Q: What is the starting design, and how does it sit?

A: It is an antibody Fv modelled against an AlpA family transcriptional regulator from Camelimonas. Every structure and outcome here is computed, not measured.

Target: MNHYEKIPQTKSERDVSAPACGAYAVRLPEAMRRTGLGRSTLYRAIAAGSLRSIKVGKCRLFRITDIEAFLEGSANG

Starting design: VH: QVQLQQWGAGLLKPSETLSLTCAVYGGSFDENIWSWIRQPPGKGLEWIGEIRSDGSTDYNPSLKSRVTISVDTSKNQFSLKLSSVTAADTAVYYCARLDPFPPEERKVNWGQGTLVTVSS VL: DVVMTQSPLSLPVTPGEPASISCRSSQSLLLNPGKALLDWYLQKPGQSPQLLIYLASNRASGVPDRFSGSGSGTDFTLKISRVEAEDVGVYYCMQSTHLPPTFGQGTKVEIK

Predicted structure:
Amino acid sequence: MNHYEKIPQTKSERDVSAPACGAYAVRLPEAMRRTGLGRSTLYRAIAAGSLRSIKVGKCRLFRITDIEAFLEGSANG
Amino acid sequence: QVQLQQWGAGLLKPSETLSLTCAVYGGSFDENIWSWIRQPPGKGLEWIGEIRSDGSTDYNPSLKSRVTISVDTSKNQFSLKLSSVTAADTAVYYCARLDPFPPEERKVNWGQGTLVTVSS
Amino acid sequence: DVVMTQSPLSLPVTPGEPASISCRSSQSLLLNPGKALLDWYLQKPGQSPQLLIYLASNRASGVPDRFSGSGSGTDFTLKISRVEAEDVGVYYCMQSTHLPPTFGQGTKVEIK
């Protein structure tokens, strides 16, 4: 199974065991943890369009790639 | 359509605690930012602080030692307490709602305002 | 705190004429790569503030298209292409990019 993985992850597909939980998207508390940023900062980023989100049912989620793009933009800007 | 109604005592003596409540009607309490803003008579607006539905808060540093904002999700209400008031705290106090999602459809609602007068 | 400076503070206008209000911030309001969290409010006499413009240039729902906002970074402008009698009141810019959110001093627009 699994060597030309479903890319968006280029190669790490293997590490599918564990609670690494192939989370391509996370909720706000985990986004806070991964970015090291406070809730108010992330809410402002959302309101400004700097951090994208998606809504699935009642859940607001943040794709890992969108979090990474936000951090890259903030660091370079 | 979201509506905010606010109430609380309008006349206080110095050193008392200001206490206001804001009820939210016609909308989801989730994913919103709930704020208090005040306006001294004839003057401009000052942000006091905000609370999110999970209870997290941010306060204006100028007021932080005296301010508590709380939420009661079962009643769709949030509240302001401002301790140790003085005449300088005389103002119209507004509650407000901001829905930051999605950013291109910004939704903001304000309560009707409550004049709080601190007498000497 | 980010200081928001409005100009002019008093703006008497004749109905049908354009009006322009300037707002300058002491720090950039951009959240890169997003837009500035810069809002414009109108407080009509005896009323709560109402949102006119958000993200510097977006009109809020129900706001007539005679209102427009522009600017980026530190300098922002609200324009009213043709002032009507119902446009009187105090206009405030507000930044919320930085904590604490802060307001300009207000611009009182009134009919001459």

Numbering is sequential along each chain. Binder residues carry VH or VL; unlabelled residues are the target's. The VH loops meet the helix bearing R39, Y43 and R44 and reach R60 on a strand, while CDR-L1 covers the helix's end, around A48 and S50.

Q: VH R52 lies against R39 and Y43, and VL N32 hydrogen-bonds to the G73 backbone. Is binding preserved with VH R52Y + VL N32S?

A: Preserved and improved, by prediction, so both carry forward. VH Y52 packs against R39, S40 and Y43, and VL S32 hydrogen-bonds to S50. Removing a positive charge beside R39 plausibly helps, though neither swap is tested alone.

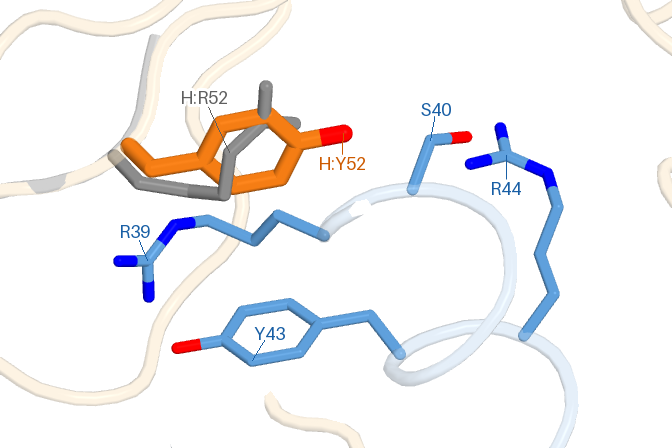
VH R52Y near R39, S40, Y43 and R44, with the old side chain gray, the new orange and target residues blue. Dashes in these pictures mark polar contacts in a single prediction; the text goes by what most predictions agree on, which may be fewer bonds.

Q: VL L37 touches R44, A47 and A48, and VL L55 touches A48. True or false: VL L37W + VL L55G strengthens binding.

A: False; predicted binding weakens. Both positions lose A48, suggesting that leucines cover this small alanine better than bulky tryptophan and bare glycine.

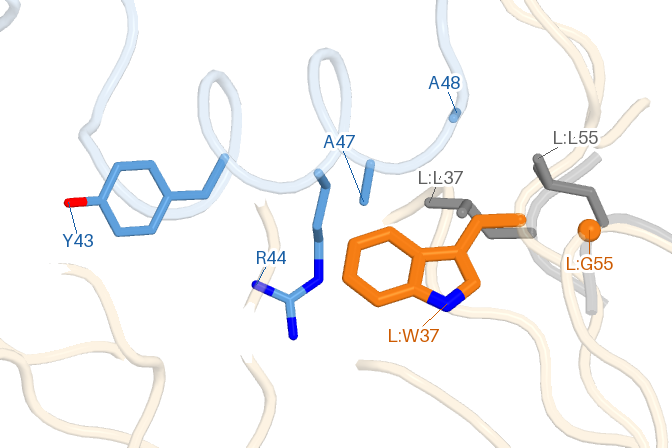
VL L37W + VL L55G near R44, A47 and A48.

Q: VH R106 hydrogen-bonds to the A47 backbone, and VL K35 rests on A48. What does VH R106K + VL K35R do to affinity?

A: Lowers it sharply in the model. The pose shifts, VH K106 only grazes A47, and VL R35 meets S50. Keeping the charges apparently cannot make up for changing the side chains' shapes.

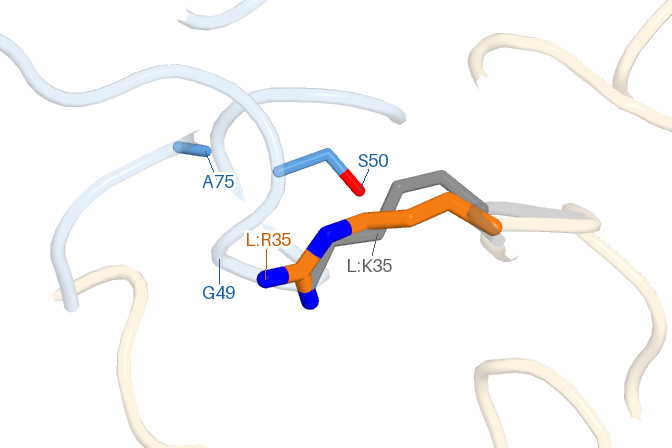
VL K35R near G49 and S50, with the old binder laid onto the new pose.

Q: VH I33 packs against Y43, and VH S56 brushes R39. Is VH I33F + VH S56I deleterious?

A: Yes, severely so in the prediction. No reliable pose emerges, so crowding by the larger side chains is only a guess.

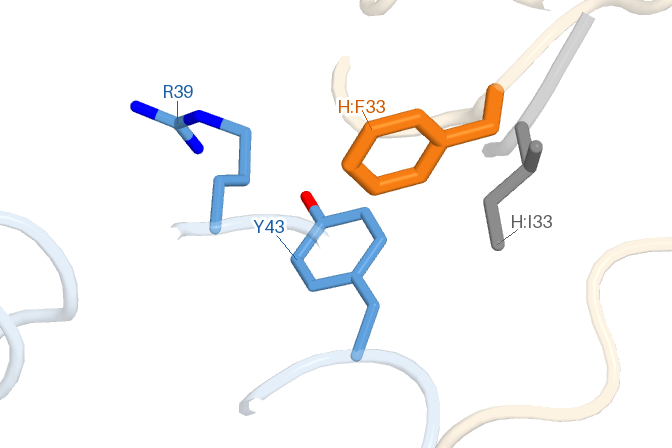
VH I33F near R39 and Y43, laid onto the earlier design's pose.

Q: VH E31 forms salt bridges with K55 and R60; VL L30 has no steady contact. If VH E31D + VL L30V were the only difference, would binding remain the same?

A: No, it is expected to decrease. Both bridges survive and VL V30 stays clear of the target, so the contacts don't explain it.

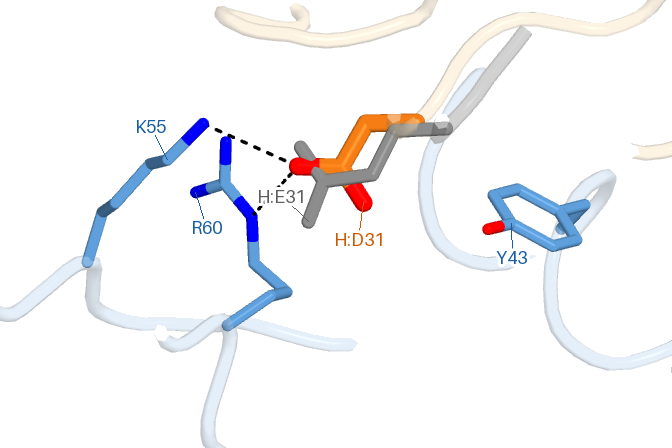
VH E31D near K55 and R60.

Q: VH N32 skims Y43, and VH Y52 touches R39, S40 and Y43. Is binding preserved with VH N32I + VH Y52R?

A: No, predicted binding is reduced. VH I32 makes no lasting contact, while VH R52 loses S40 and puts positive charge beside R39 again, probably at a cost.

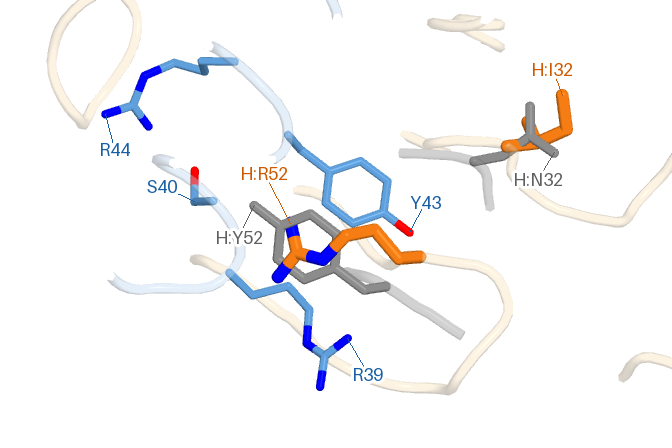
VH Y52R + VH N32I near R39, S40 and Y43.

Q: VH F101 contacts Y43, I46 and R60, and VL L37 contacts R44, A47 and A48. True or false: VH F101L + VL L37V strengthens binding.

A: False; computed binding is far weaker, with no trustworthy pose. Shrinking two central hydrophobic residues may leave too little packing.

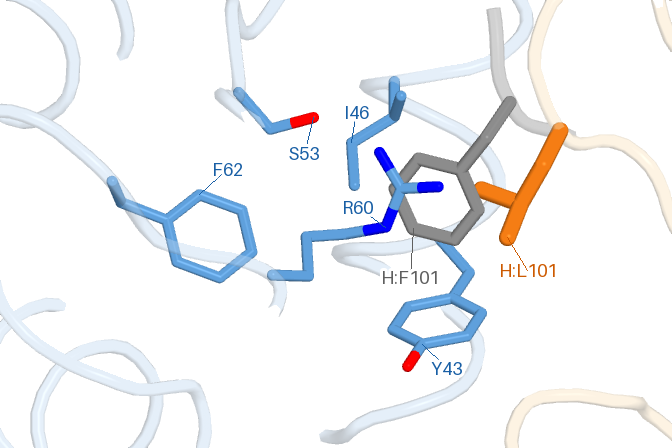
VH F101L near Y43, I46 and R60.

Q: VH P102 has no steady contact, and VL P101 just reaches R44. What does VH P102F + VL P101D do to affinity?

A: Raises it, by prediction, making this the best design so far. VL D101 forms a salt bridge with R44, a likely contributor. VH F102 makes no steady contact but may reshape CDR-H3, where VH P100 gains a backbone hydrogen bond with A47 and VH F101 reaches S53.

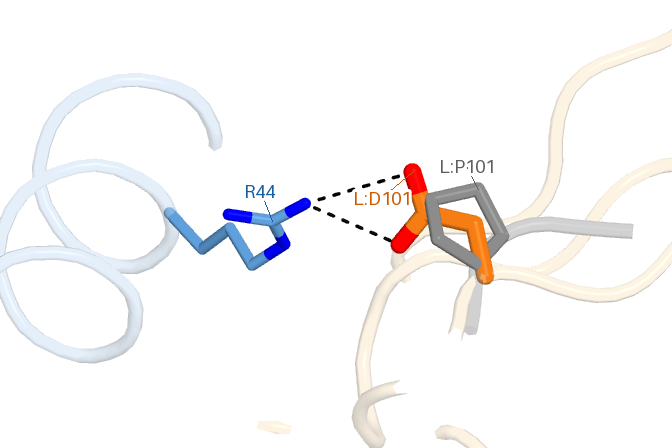
VL P101D near R44.

Q: VH E31 pairs with K55 and R60, VH D58 grazes S40, and VL S32 hydrogen-bonds to S50. Is VH E31W + VH D58T + VL S32Q deleterious?

A: Yes, strongly, in the model. VH W31 packs against L28, Y43 and R60, VH T58 still grazes S40, and VL Q32 adds contacts with F70 and G73. The lost salt bridges may outweigh these gains.

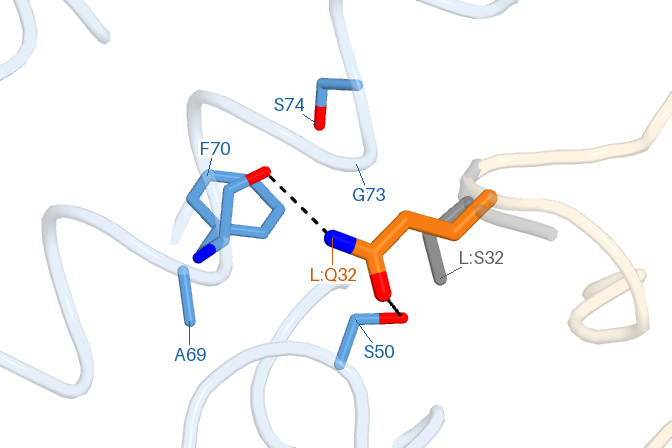
VL S32Q near S50, F70 and G73.

Q: VH E31 bridges to K55 and R60; VL L31 touches A45 and bonds to S74 through its backbone. Would binding remain the same with VH E31D + VL L31Y?

A: No, it is predicted to fall steeply. The bridges persist, and VL Y31 reaches T41, R44, A45, A48 and F70. The tyrosine may strain its loop, but the contacts give no clear explanation.

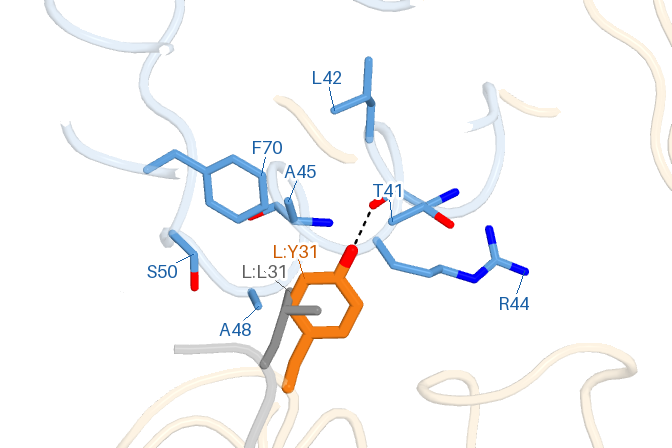
VL L31Y near T41, R44, A45, A48 and F70.

Q: VL P33 rests on G73. Is binding preserved if it changes alongside that pair, in VH E31D + VL L31Y + VL P33N?

A: Preserved and improved, the model says, and all three carry forward. VL N33 hydrogen-bonds to the A48 and G49 backbones, VL Y31 now lies on A45, A48 and S50, and VH D31 bridges only to R60. VL P33N alone separates this from the previous step, so it makes the difference in this setting. Asparagine can donate hydrogen bonds that proline cannot, and may free the loop to seat the tyrosine.

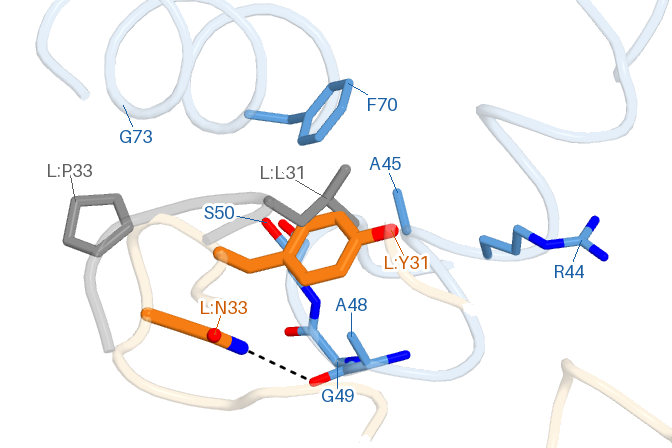
VL L31Y + VL P33N near A45, A48, G49 and S50.

Q: VH L98 has no steady contact, and VL K35 brushes A48. True or false: VH L98M + VL K35N strengthens binding.

A: False; predicted binding is essentially unchanged, and neither is kept. VL N35 bonds to the A48 backbone and VH M98 grazes A47, perhaps offset by lost packing on A48 and G49.

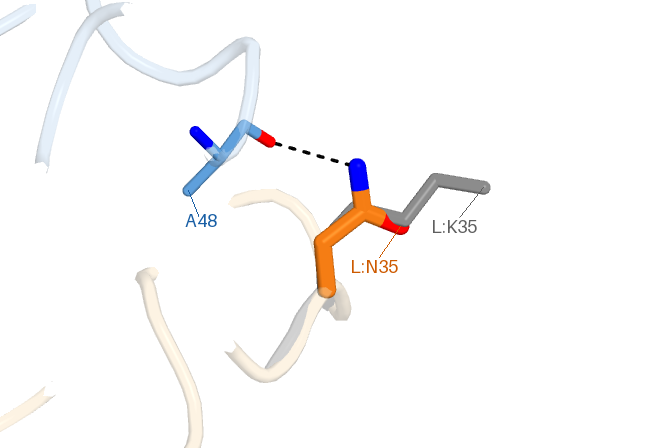
VL K35N near A48.

Q: VL A36 makes no steady contact, beside the lightly engaged VL K35. What does VL K35N + VL A36S do to affinity?

A: Nothing meaningful; computed affinity holds steady, and the best design so far stays. VL S36 remains clear of the target. The A48 hydrogen bond reappears, perhaps merely replacing one to water.

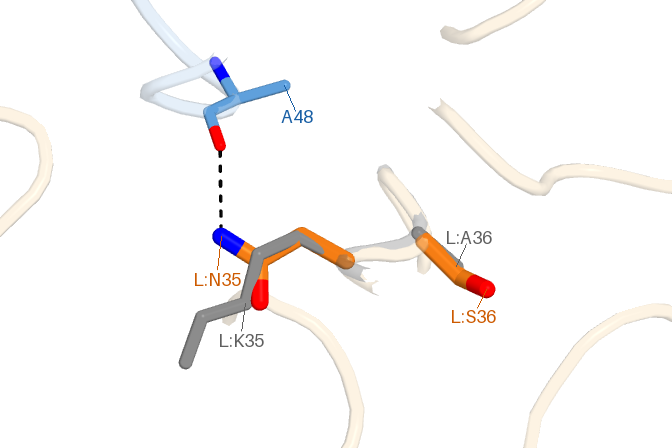
VL K35N + VL A36S near A48.

Q: VH D31 pairs with R60, and VH Y52 touches R39, S40 and Y43. Is VH D31E + VH Y52I deleterious?

A: Yes, by prediction. VH E31 regains K55, but VH I52 misses S40 and VH F101 loses F62. Isoleucine carries no charge, so tyrosine's broad ring may matter beyond avoiding repulsion.

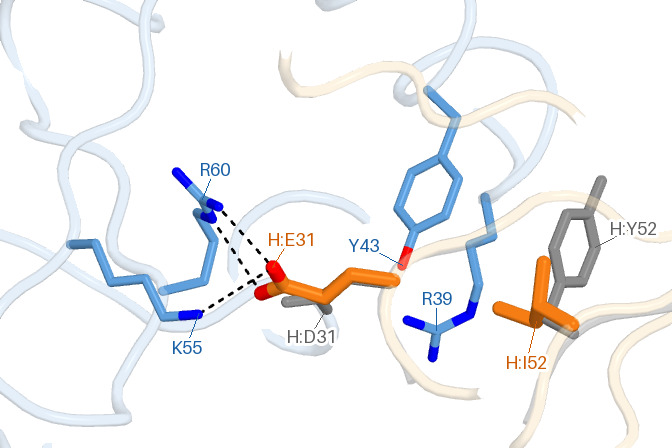
VH Y52I + VH D31E near R39, Y43, K55 and R60, with the old binder laid onto the new pose.

Q: VH D54 bridges to R39; VH P100 touches Y43 and A47 and shares a backbone hydrogen bond with A47. Would binding remain the same with VH D54T + VH P100F?

A: No, it is expected to decrease. VH F100 adds I46, but the salt bridge and backbone bond vanish, and VH F101 leaves S53 and F62. Any of these losses could contribute.

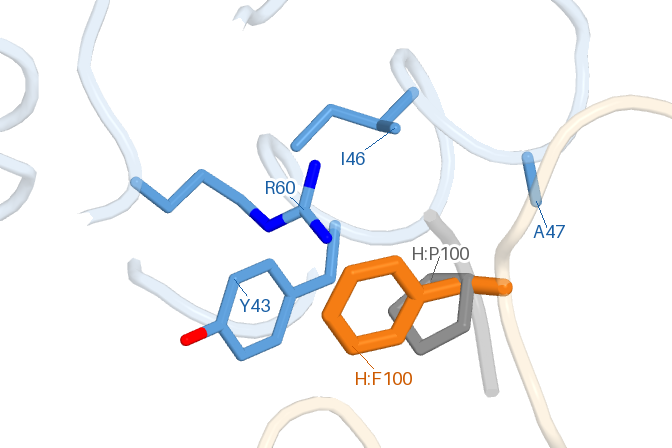
VH P100F near Y43, I46 and A47.

Q: VH D58 hydrogen-bonds to S40, and VH F101 spans Y43, I46, S53, R60 and F62. Is binding preserved with VH D58Y + VH F101R?

A: No, it's reduced in the model. VH Y58 only skims S40. VH R101 gives up most of that packing and sits near K55 and R60, which probably repel it.

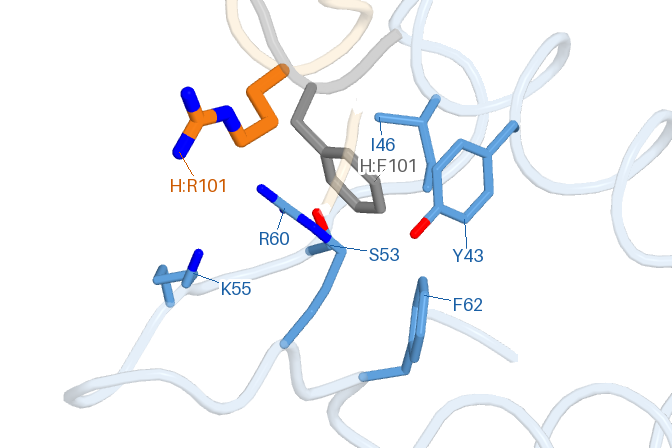
VH F101R near Y43, I46, K55, R60 and F62.

Q: Which design is best overall?

A: The one from step eleven, carrying VH E31D + VH R52Y + VH P102F + VL L31Y + VL N32S + VL P33N + VL P101D. It is predicted to bind far better than the start, with moderate confidence in the interface.

Final design: VH: QVQLQQWGAGLLKPSETLSLTCAVYGGSFDDNIWSWIRQPPGKGLEWIGEIYSDGSTDYNPSLKSRVTISVDTSKNQFSLKLSSVTAADTAVYYCARLDPFFPEERKVNWGQGTLVTVSS VL: DVVMTQSPLSLPVTPGEPASISCRSSQSLLYSNGKALLDWYLQKPGQSPQLLIYLASNRASGVPDRFSGSGSGTDFTLKISRVEAEDVGVYYCMQSTHLPDTFGQGTKVEIK

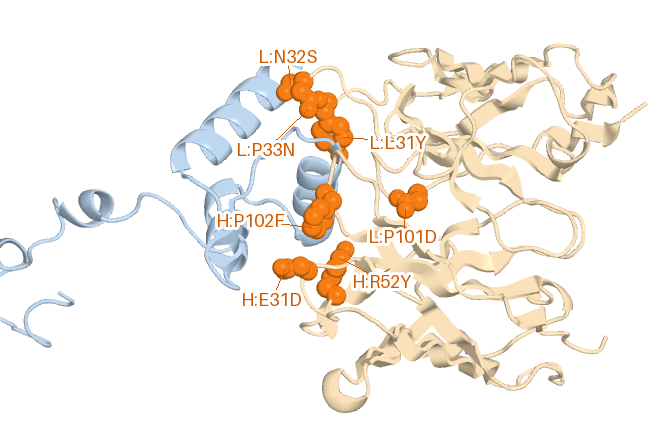
The whole final complex, target pale blue and binder pale orange, with side chains that differ from the start as orange spheres.

Q: What does this target want from a binder?

A: The predictions favor acidic partners for its arginines: VH D31 for R60, VH D54 for R39, and VH E50 and VL D101 for R44. They favor packing around Y43 by VH I33, VH P100 and the aromatic VH Y52 and VH F101, with leucines at VL 37 and VL 55 covering A48. At the helix's end, VL Y31 is favored when accompanied by the hydrogen-bonding VL N33.

They disfavor positive charge at VH 52 or VH 101, losing the acids, and resizing the central hydrophobic residues. Because swaps come in groups, most of these single-position preferences remain inferences.